The binder covers a surface built mainly from strands, with adjoining loops and helices, where polar and hydrophobic side chains mingle. The target is a DUF5606 domain-containing protein from Saprospirales, and the binder is a nanobody. All structures and binding outcomes here are computed; none is measured.

Target: MNIKDLVVVTGIPGIQRIAASRNNGMMVEDLDSGKVHFASIRKHQFSPLESISIYTDDSDAVELKAVLQSMLDNLEETPPVPPNSKPEDLRMYFSKILPNYDRDQVHVSDIKKLIRWFHFLNERGFLTAAADEEE

Starting nanobody: QVQLVESGGGLVQPGGSLRLSCAASGFKFHLHGMTWVRQAPGKGPEWIATIIGKDIKFYADSTKGRFTISRDNAKNTLYLQMTSLKPEDTALYYCARSPQLLLGGGSYDYRGPGTQVTVSS

A model of the two together, with the target as the first chain:
């Protein structure tokens, strides 16, 4: 899977592609329309997907890439529950994906985000074992 | 418990240099974006620089290439190297931490008490 150049920007729907970095923000590209616009760091929070890690209960963490891979590997046997599912169902699903996740640090709202990001990326071909991921 | 403690401030003449440090403890430092903010007397806070991950860095236009943000994850320390200091740089400088899944620059969940930088003849 290739998530190196992808970023979540508060206030802008969906996941964007980093087109260029500037000193005071990023030029981001809408993955559906291809439109590029400037997102100021003063107005937006940026979450580059490659930089995200998920806390585990041993005070360690795993990279988002590994969590998305687990969701993909388990897709047939344990498909994601809908993001609007009850908290218990969301936690049960995530326990199968990352059994040692830190329940105190990883909230239900985070699990909802991860499920939405998974679907967004999977629908657009970013999660396939594409030749782009050589390492 | 999360703690951020800044140091390295002081009185310096115009044109001078200072290196600010922010010692972090109580959390996995390398997993968080980190930010420098300054606040001059009678003014609101001004964002200065943010570092996300190893090498994604952003700077305010007011620094104009005079400031460099960096981090040493092995020492749990954030740095701001300041050069060509001007009287307008006089402010309380503090570091701030971004939340876990919101690693981007403009939002913070913890900040330090700050270190005073005074640029005067």
């Amino acid at each position: 899977m290739n998530i190196k150049d992808l970023v979540v920007v508060t206030g802008i729907p969906g996941i964007q592609r980093i087109a260029a970095s500037r000193n005071n923000g990023m030029m981001v590209e809408d993955l559906d329309s291809g439109k590029v616009h400037f997102a100021s760091i003063r107005k937006h929070q940026f979450s580059p997907l490659e930089s995200i890690s998920i806390y585990t209960d041993d005070s360690d963490a795993v990279e988002l890439k590994a969590v998305l891979q687990s969701m993909l590997d388990n897709l047939e046997e344990t498909p994601p529950v809908p993001p609007n599912s009850k908290p218990e169902d969301l936690r049960m699903y995530f326990s199968k994906i990352l059994p040692n996740y830190d329940r105190d640090q990883v909230h239900v709202s985070d699990i909802k985000k991860l499920i939405r990001w998974f679907h967004f990326l999977n629908e657009r071909g970013f999660l396939t074992a594409a030749a782009d991921e050589e390492e | 418990q999360v703690q951020l403690v800044e140091s390295g401030g002081g009185l310096v003449q115009p044109g001078g240099s200072l290196r600010l440090s922010c010692a972090a403890s109580g959390f996995k430092f390398h997993l968080h974006g980190m930010t420098w903010v300054r606040q001059a007397p009678g003014k609101g806070p001004e964002w200065i620089a943010t570092i996300i991950g190893k090498d994604i860095k952003f700077y305010a236009d007011s620094t104009k290439g005079r400031f460099t943000i960096s981090r040493d994850n092995a020492k749990n320390t954030l740095y701001l190297q300041m050069t060509s200091l001007k009287p307008e740089d006089t402010a309380l400088y503090y570091c701030a931490r971004s939340p876990q899944l919101l690693l981007g620059g403009g939002s913070y969940d913890y900040r330090g008490p700050g270190t005073q930088v005074t640029v005067s003849s």

Numbering is sequential along each chain, not by an antibody scheme. Mutations are always in the binder, and each step starts from the best design so far.

## Step 1: CDR1 and CDR3

Binder K28, L102 and L103 lie against target Y55, Q45 and S51/I52, respectively, and G106 grazes target I41. What does K28P+L102G+L103P+G106E do?

Prediction: Computed binding goes down, and no reliable pose emerges. The prolines and glycine may disturb the loops.

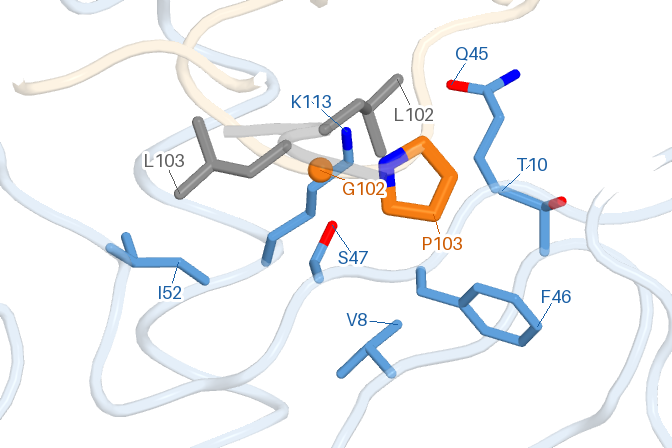
L103P and L102G on the earlier pose near target Q45 and I52, with old side chains gray, new ones orange and target residues blue. These views use one predicted model apiece and draw its polar contacts as dashes; the text counts only contacts that most of the models share.

## Step 2: Position 58

Binder F58 nestles among target N23, G25, M26, I41 and F46. How does F58D fare?

Prediction: It ranks far lower and cannot be placed with confidence. A short, charged side chain probably cannot replace a ring on this partly hydrophobic patch.

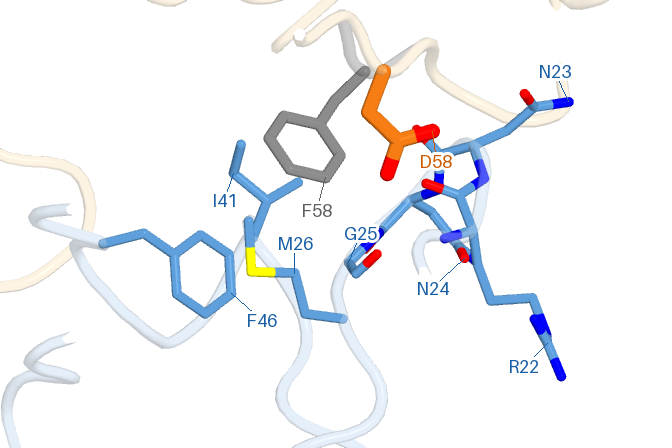
F58D on the earlier pose, beside target M26, I41 and F46.

## Step 3: Phenylalanines in CDR3

Binder L31 touches target S53, Y59 and G104 hydrogen-bond to the backbone of target N23 and F46, and S107 grazes target Q45. What follows from L31T+Y59R+G104F+S107F?

Prediction: Modelled affinity falls. T31 keeps its contact and R59 adds a bond to target N23, but neither phenylalanine finds a steady partner. Losing the bond to target F46, and binder W47's contact with target R42, may outweigh the gain.

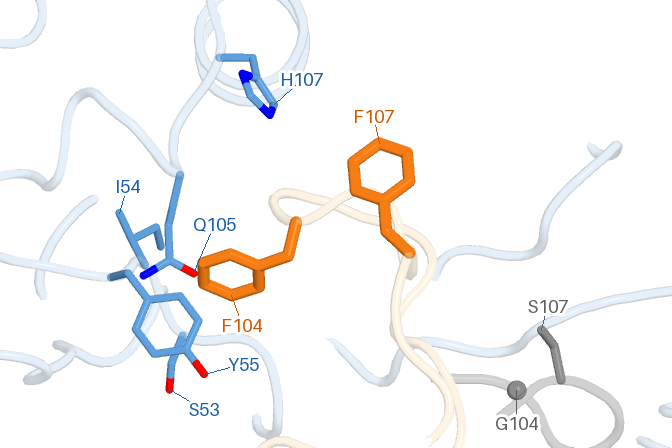
G104F and S107F near target Y55 and Q105, with the old binder overlaid on the new pose.

## Step 4: All three loops

Binder H32 hydrogen-bonds to target Y55 and L102 rests on target Q45, while K57 and S107 only skim the surface. Where does H32Y+K57R+L102N+S107L rank?

Prediction: It ranks lower. With no dependable pose, contacts cannot explain why.

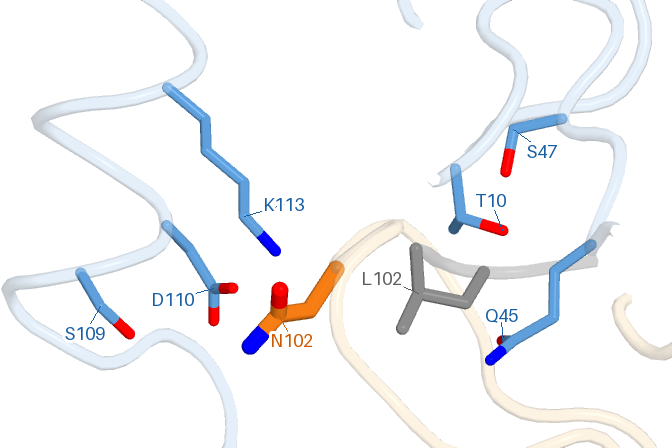
L102N on the earlier pose, near target Q45 and D110.

## Step 5: Larger side chains

Binder L31, L101 and L102 meet target S53, D110 and Q45, and G53 brushes target S51. What comes of L31F+G53L+L101W+L102N?

Prediction: Computed binding goes up, and all four mutations are kept. F31 extends to target A61, L53 covers target E50 and S51, and W101 adds target I52 and W117, though N102 makes only glancing contact. Fuller packing probably helps, but no single mutation can be credited.

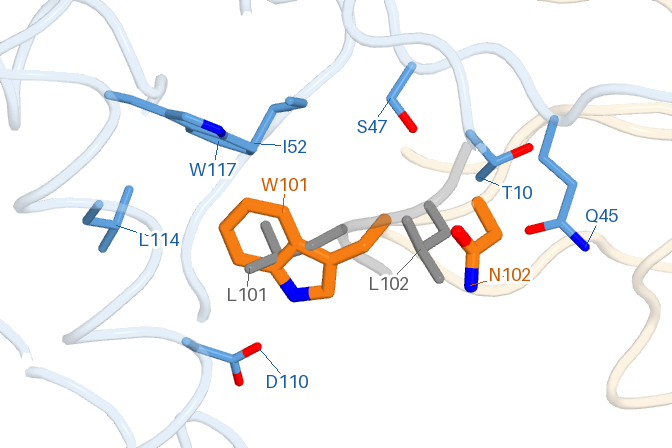
L101W and L102N among target Q45, I52, D110 and W117.

## Step 6: Position 103

Binder L103 now has no steady partner on the target. What is the effect of L103S?

Prediction: Modelled affinity rises sharply, and S103 is carried forward. It has no steady partner either, but W101 gains a hydrogen bond to the target S53 backbone, and N102 bonds to and packs against target D110. Serine may act indirectly, letting the loop settle.

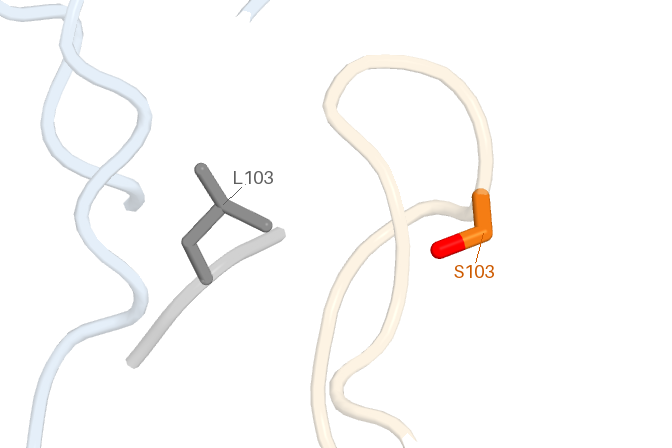
L103S, with the old binder overlaid on the new pose and no target residue close enough to draw.

## Step 7: Leucines and a tyrosine

Binder F31 sits on target S53, A61 and E63, and L53 on target E50 and S51; G104 and G105 hardly engage. How does F31L+L53Y+G104L+G105L compare?

Prediction: It is expected to be a much weaker binder. The pose shifts, L31 trades target A61 and E63 for Y55, and binder K28 loses its salt bridge to target D60. Removing the ring or stiffening CDR3 could be responsible.

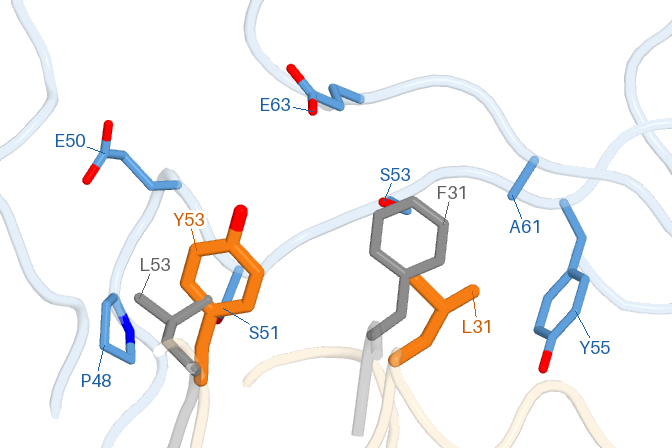
F31L and L53Y near target E50, S53, A61 and E63.

## Step 8: Around CDR2

Binder I52 touches target F46 and P48, F58 occupies its patch, Y59 pairs with the target N23 backbone, and G105 grazes target Q45. What about I52Y+F58N+Y59N+G105Q?

Prediction: It ranks far lower, with no trustworthy pose. As in step 2, losing the F58 ring is a plausible cause.

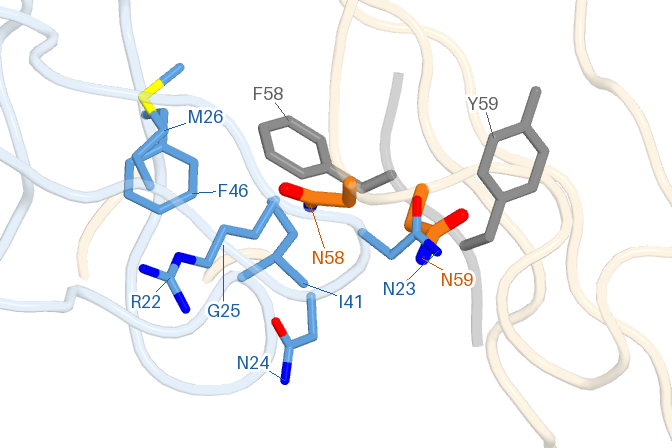
F58N and Y59N on the earlier pose, beside target N23, M26 and F46.

## Step 9: Early CDR3

The backbones of binder P99 and Q100 hydrogen-bond to target Q45, while I56 and G105 make slight contact. What does I56T+P99Q+Q100H+G105L bring?

Prediction: Computed binding goes down steeply, and the pose is uncertain. Replacing proline may loosen the backbone that meets target Q45.

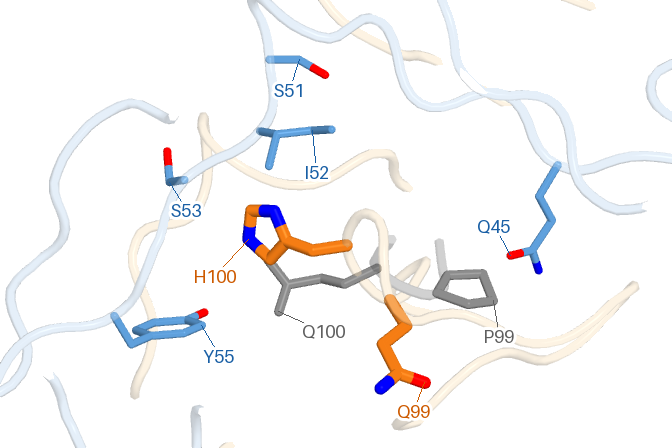
Q100H and P99Q near target Q45, S53 and Y55.

## Step 10: Moving charges

Binder K28 pairs with target D60, binder I52 touches target F46 and P48, and G106 skims target Q45. W101 lies among target I52, D110, K113, L114 and W117. How does K28W+I52R+W101L+G106R fare?

Prediction: The set is predicted to be very damaging, and yields no reliable pose. Leucine may underfill the tryptophan's site, and R52 may put charge against hydrophobic surface.

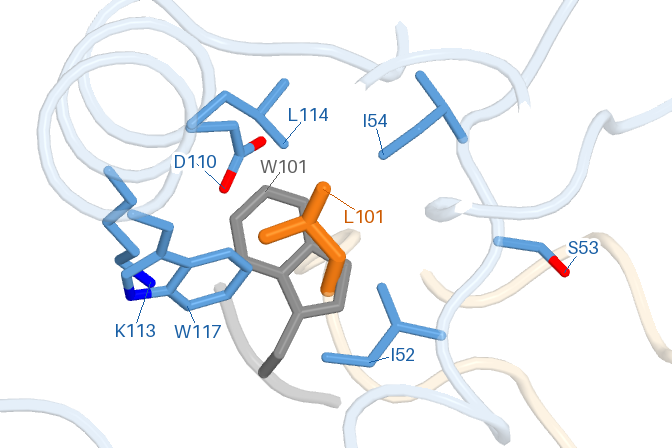
W101L among target I52, D110, L114 and W117.

## Step 11: Around CDR1

Binder K28 forms a salt bridge with target D60, H32 bonds to target Y55, H30 lacks a steady partner, and K57 brushes target R22. What does K28P+H30R+H32Y+K57R do?

Prediction: It ranks higher and becomes the best design so far. R30 takes over the salt bridge, P28 rests against target Y55, and Y32 preserves the hydrogen bond. CDR1 probably benefits from added packing while keeping its charge pair.

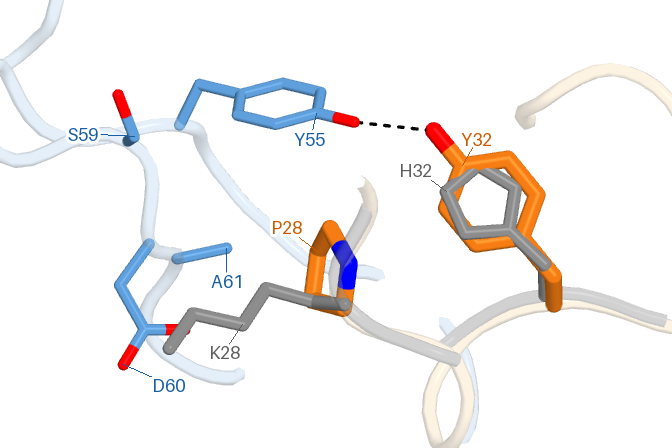
K28P and H32Y beside target Y55 and D60.

## Step 12: Reversions and a proline

Binder Y32 and N102 bond to target Y55 and D110, L53 covers target P48, E50 and S51, and W101 fills its site. Where does Y32H+L53G+W101L+N102P land?

Prediction: Modelled affinity falls sharply. G53 loses steady contact, and L101 no longer packs against target K113 or L114. P102 finds target V8, S47 and W117 but gives up D110, and the new contacts apparently cannot compensate.

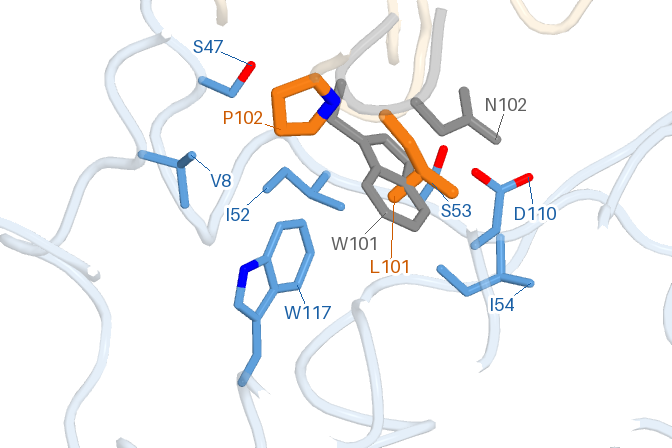
W101L and N102P near target V8, D110 and W117.

## Step 13: Polar side chains

Binder P28 touches target Y55, F31 and W101 occupy their sites, and G106 grazes target Q45. What follows from P28Y+F31S+W101T+G106Q?

Prediction: It ranks far lower. Y28 and Q106 find new partners, but S31 scarcely reaches the target, T101 moves to target Y55, and the bonds to target D60 and D110 disappear. Losing both rings probably unseats the loops.

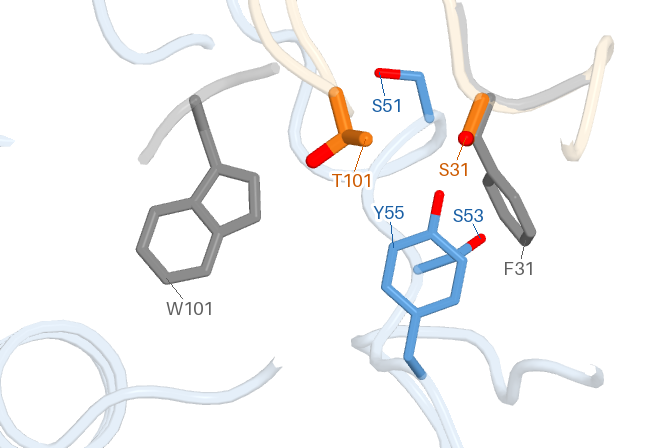
W101T and F31S near target S51, S53 and Y55, with the old binder overlaid on the new pose.

## Step 14: Position 31

Binder F31 spans target S53, A61 and E63. What does F31L do alone?

Prediction: Computed binding goes far down. L31 only skims the surface, P28 leaves target Y55, and R30 switches from target D60 to E63. The ring seems to position CDR1 in a way leucine cannot.

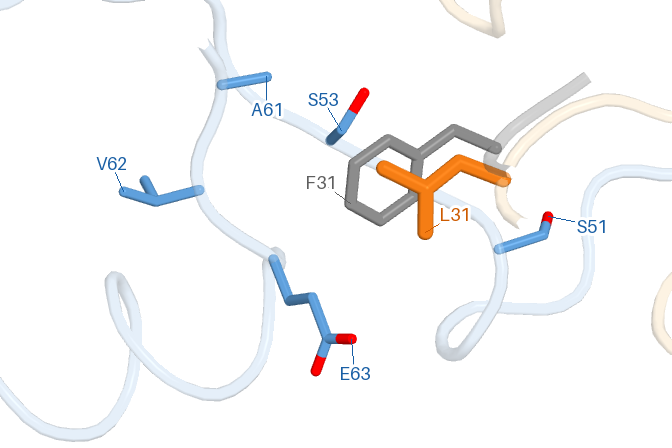
F31L beside target S53, A61 and E63.

## Step 15: Prolines and charges

Binder P28 and P99 contact target Y55 and Q45, F31 covers target A61, and G106 is peripheral. How does P28Q+F31E+P99A+G106K compare?

Prediction: It is expected to be a far weaker binder, with no dependable pose. E31 lacks the ring and may be repelled by target E63.

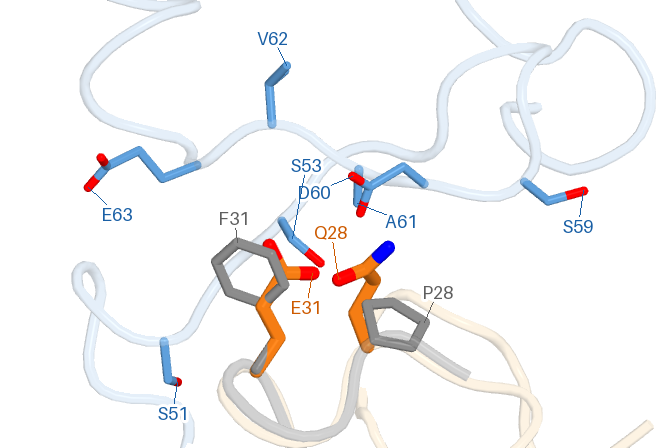
F31E and P28Q on the earlier pose, near target D60, A61 and E63.

## What the predictions favor

The best design comes from step 11, includes the mutations of steps 5 and 6, and ranks far above the start, with a confidently modelled interface.

Final nanobody: QVQLVESGGGLVQPGGSLRLSCAASGFPFRFYGMTWVRQAPGKGPEWIATIILKDIRFYADSTKGRFTISRDNAKNTLYLQMTSLKPEDTALYYCARSPQWNSGGGSYDYRGPGTQVTVSS

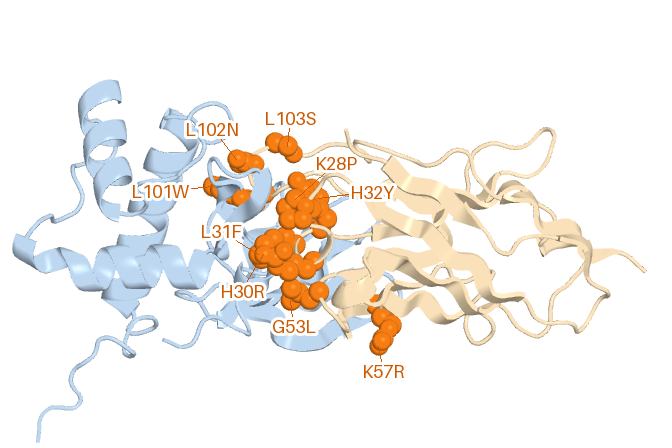
The final complex, with the target pale blue, the binder pale orange and side chains that differ from the start as orange spheres.

The predictions favor aromatic anchors on the binder: F31 over target S53, A61 and E63, F58 against target M26, I41 and F46, and W101 among target I52, L114 and W117. Single mutations support F31 and F58, whereas W101 only changes alongside other positions.

They also favor small, polar serine over leucine at binder position 103. Supporting roles, inferred from grouped mutations, go to hydrophobic binder I52 and L53 near target P48, a positive charge facing target D60, P28 and Y32 at target Y55, and hydrogen bonds from P99, Q100 and N102 to target Q45 and D110.

They argue against shrinking the anchors or making them polar. Every variant replacing a binder glycine at 104 to 106 also ranks lower, though other mutations always accompany that change.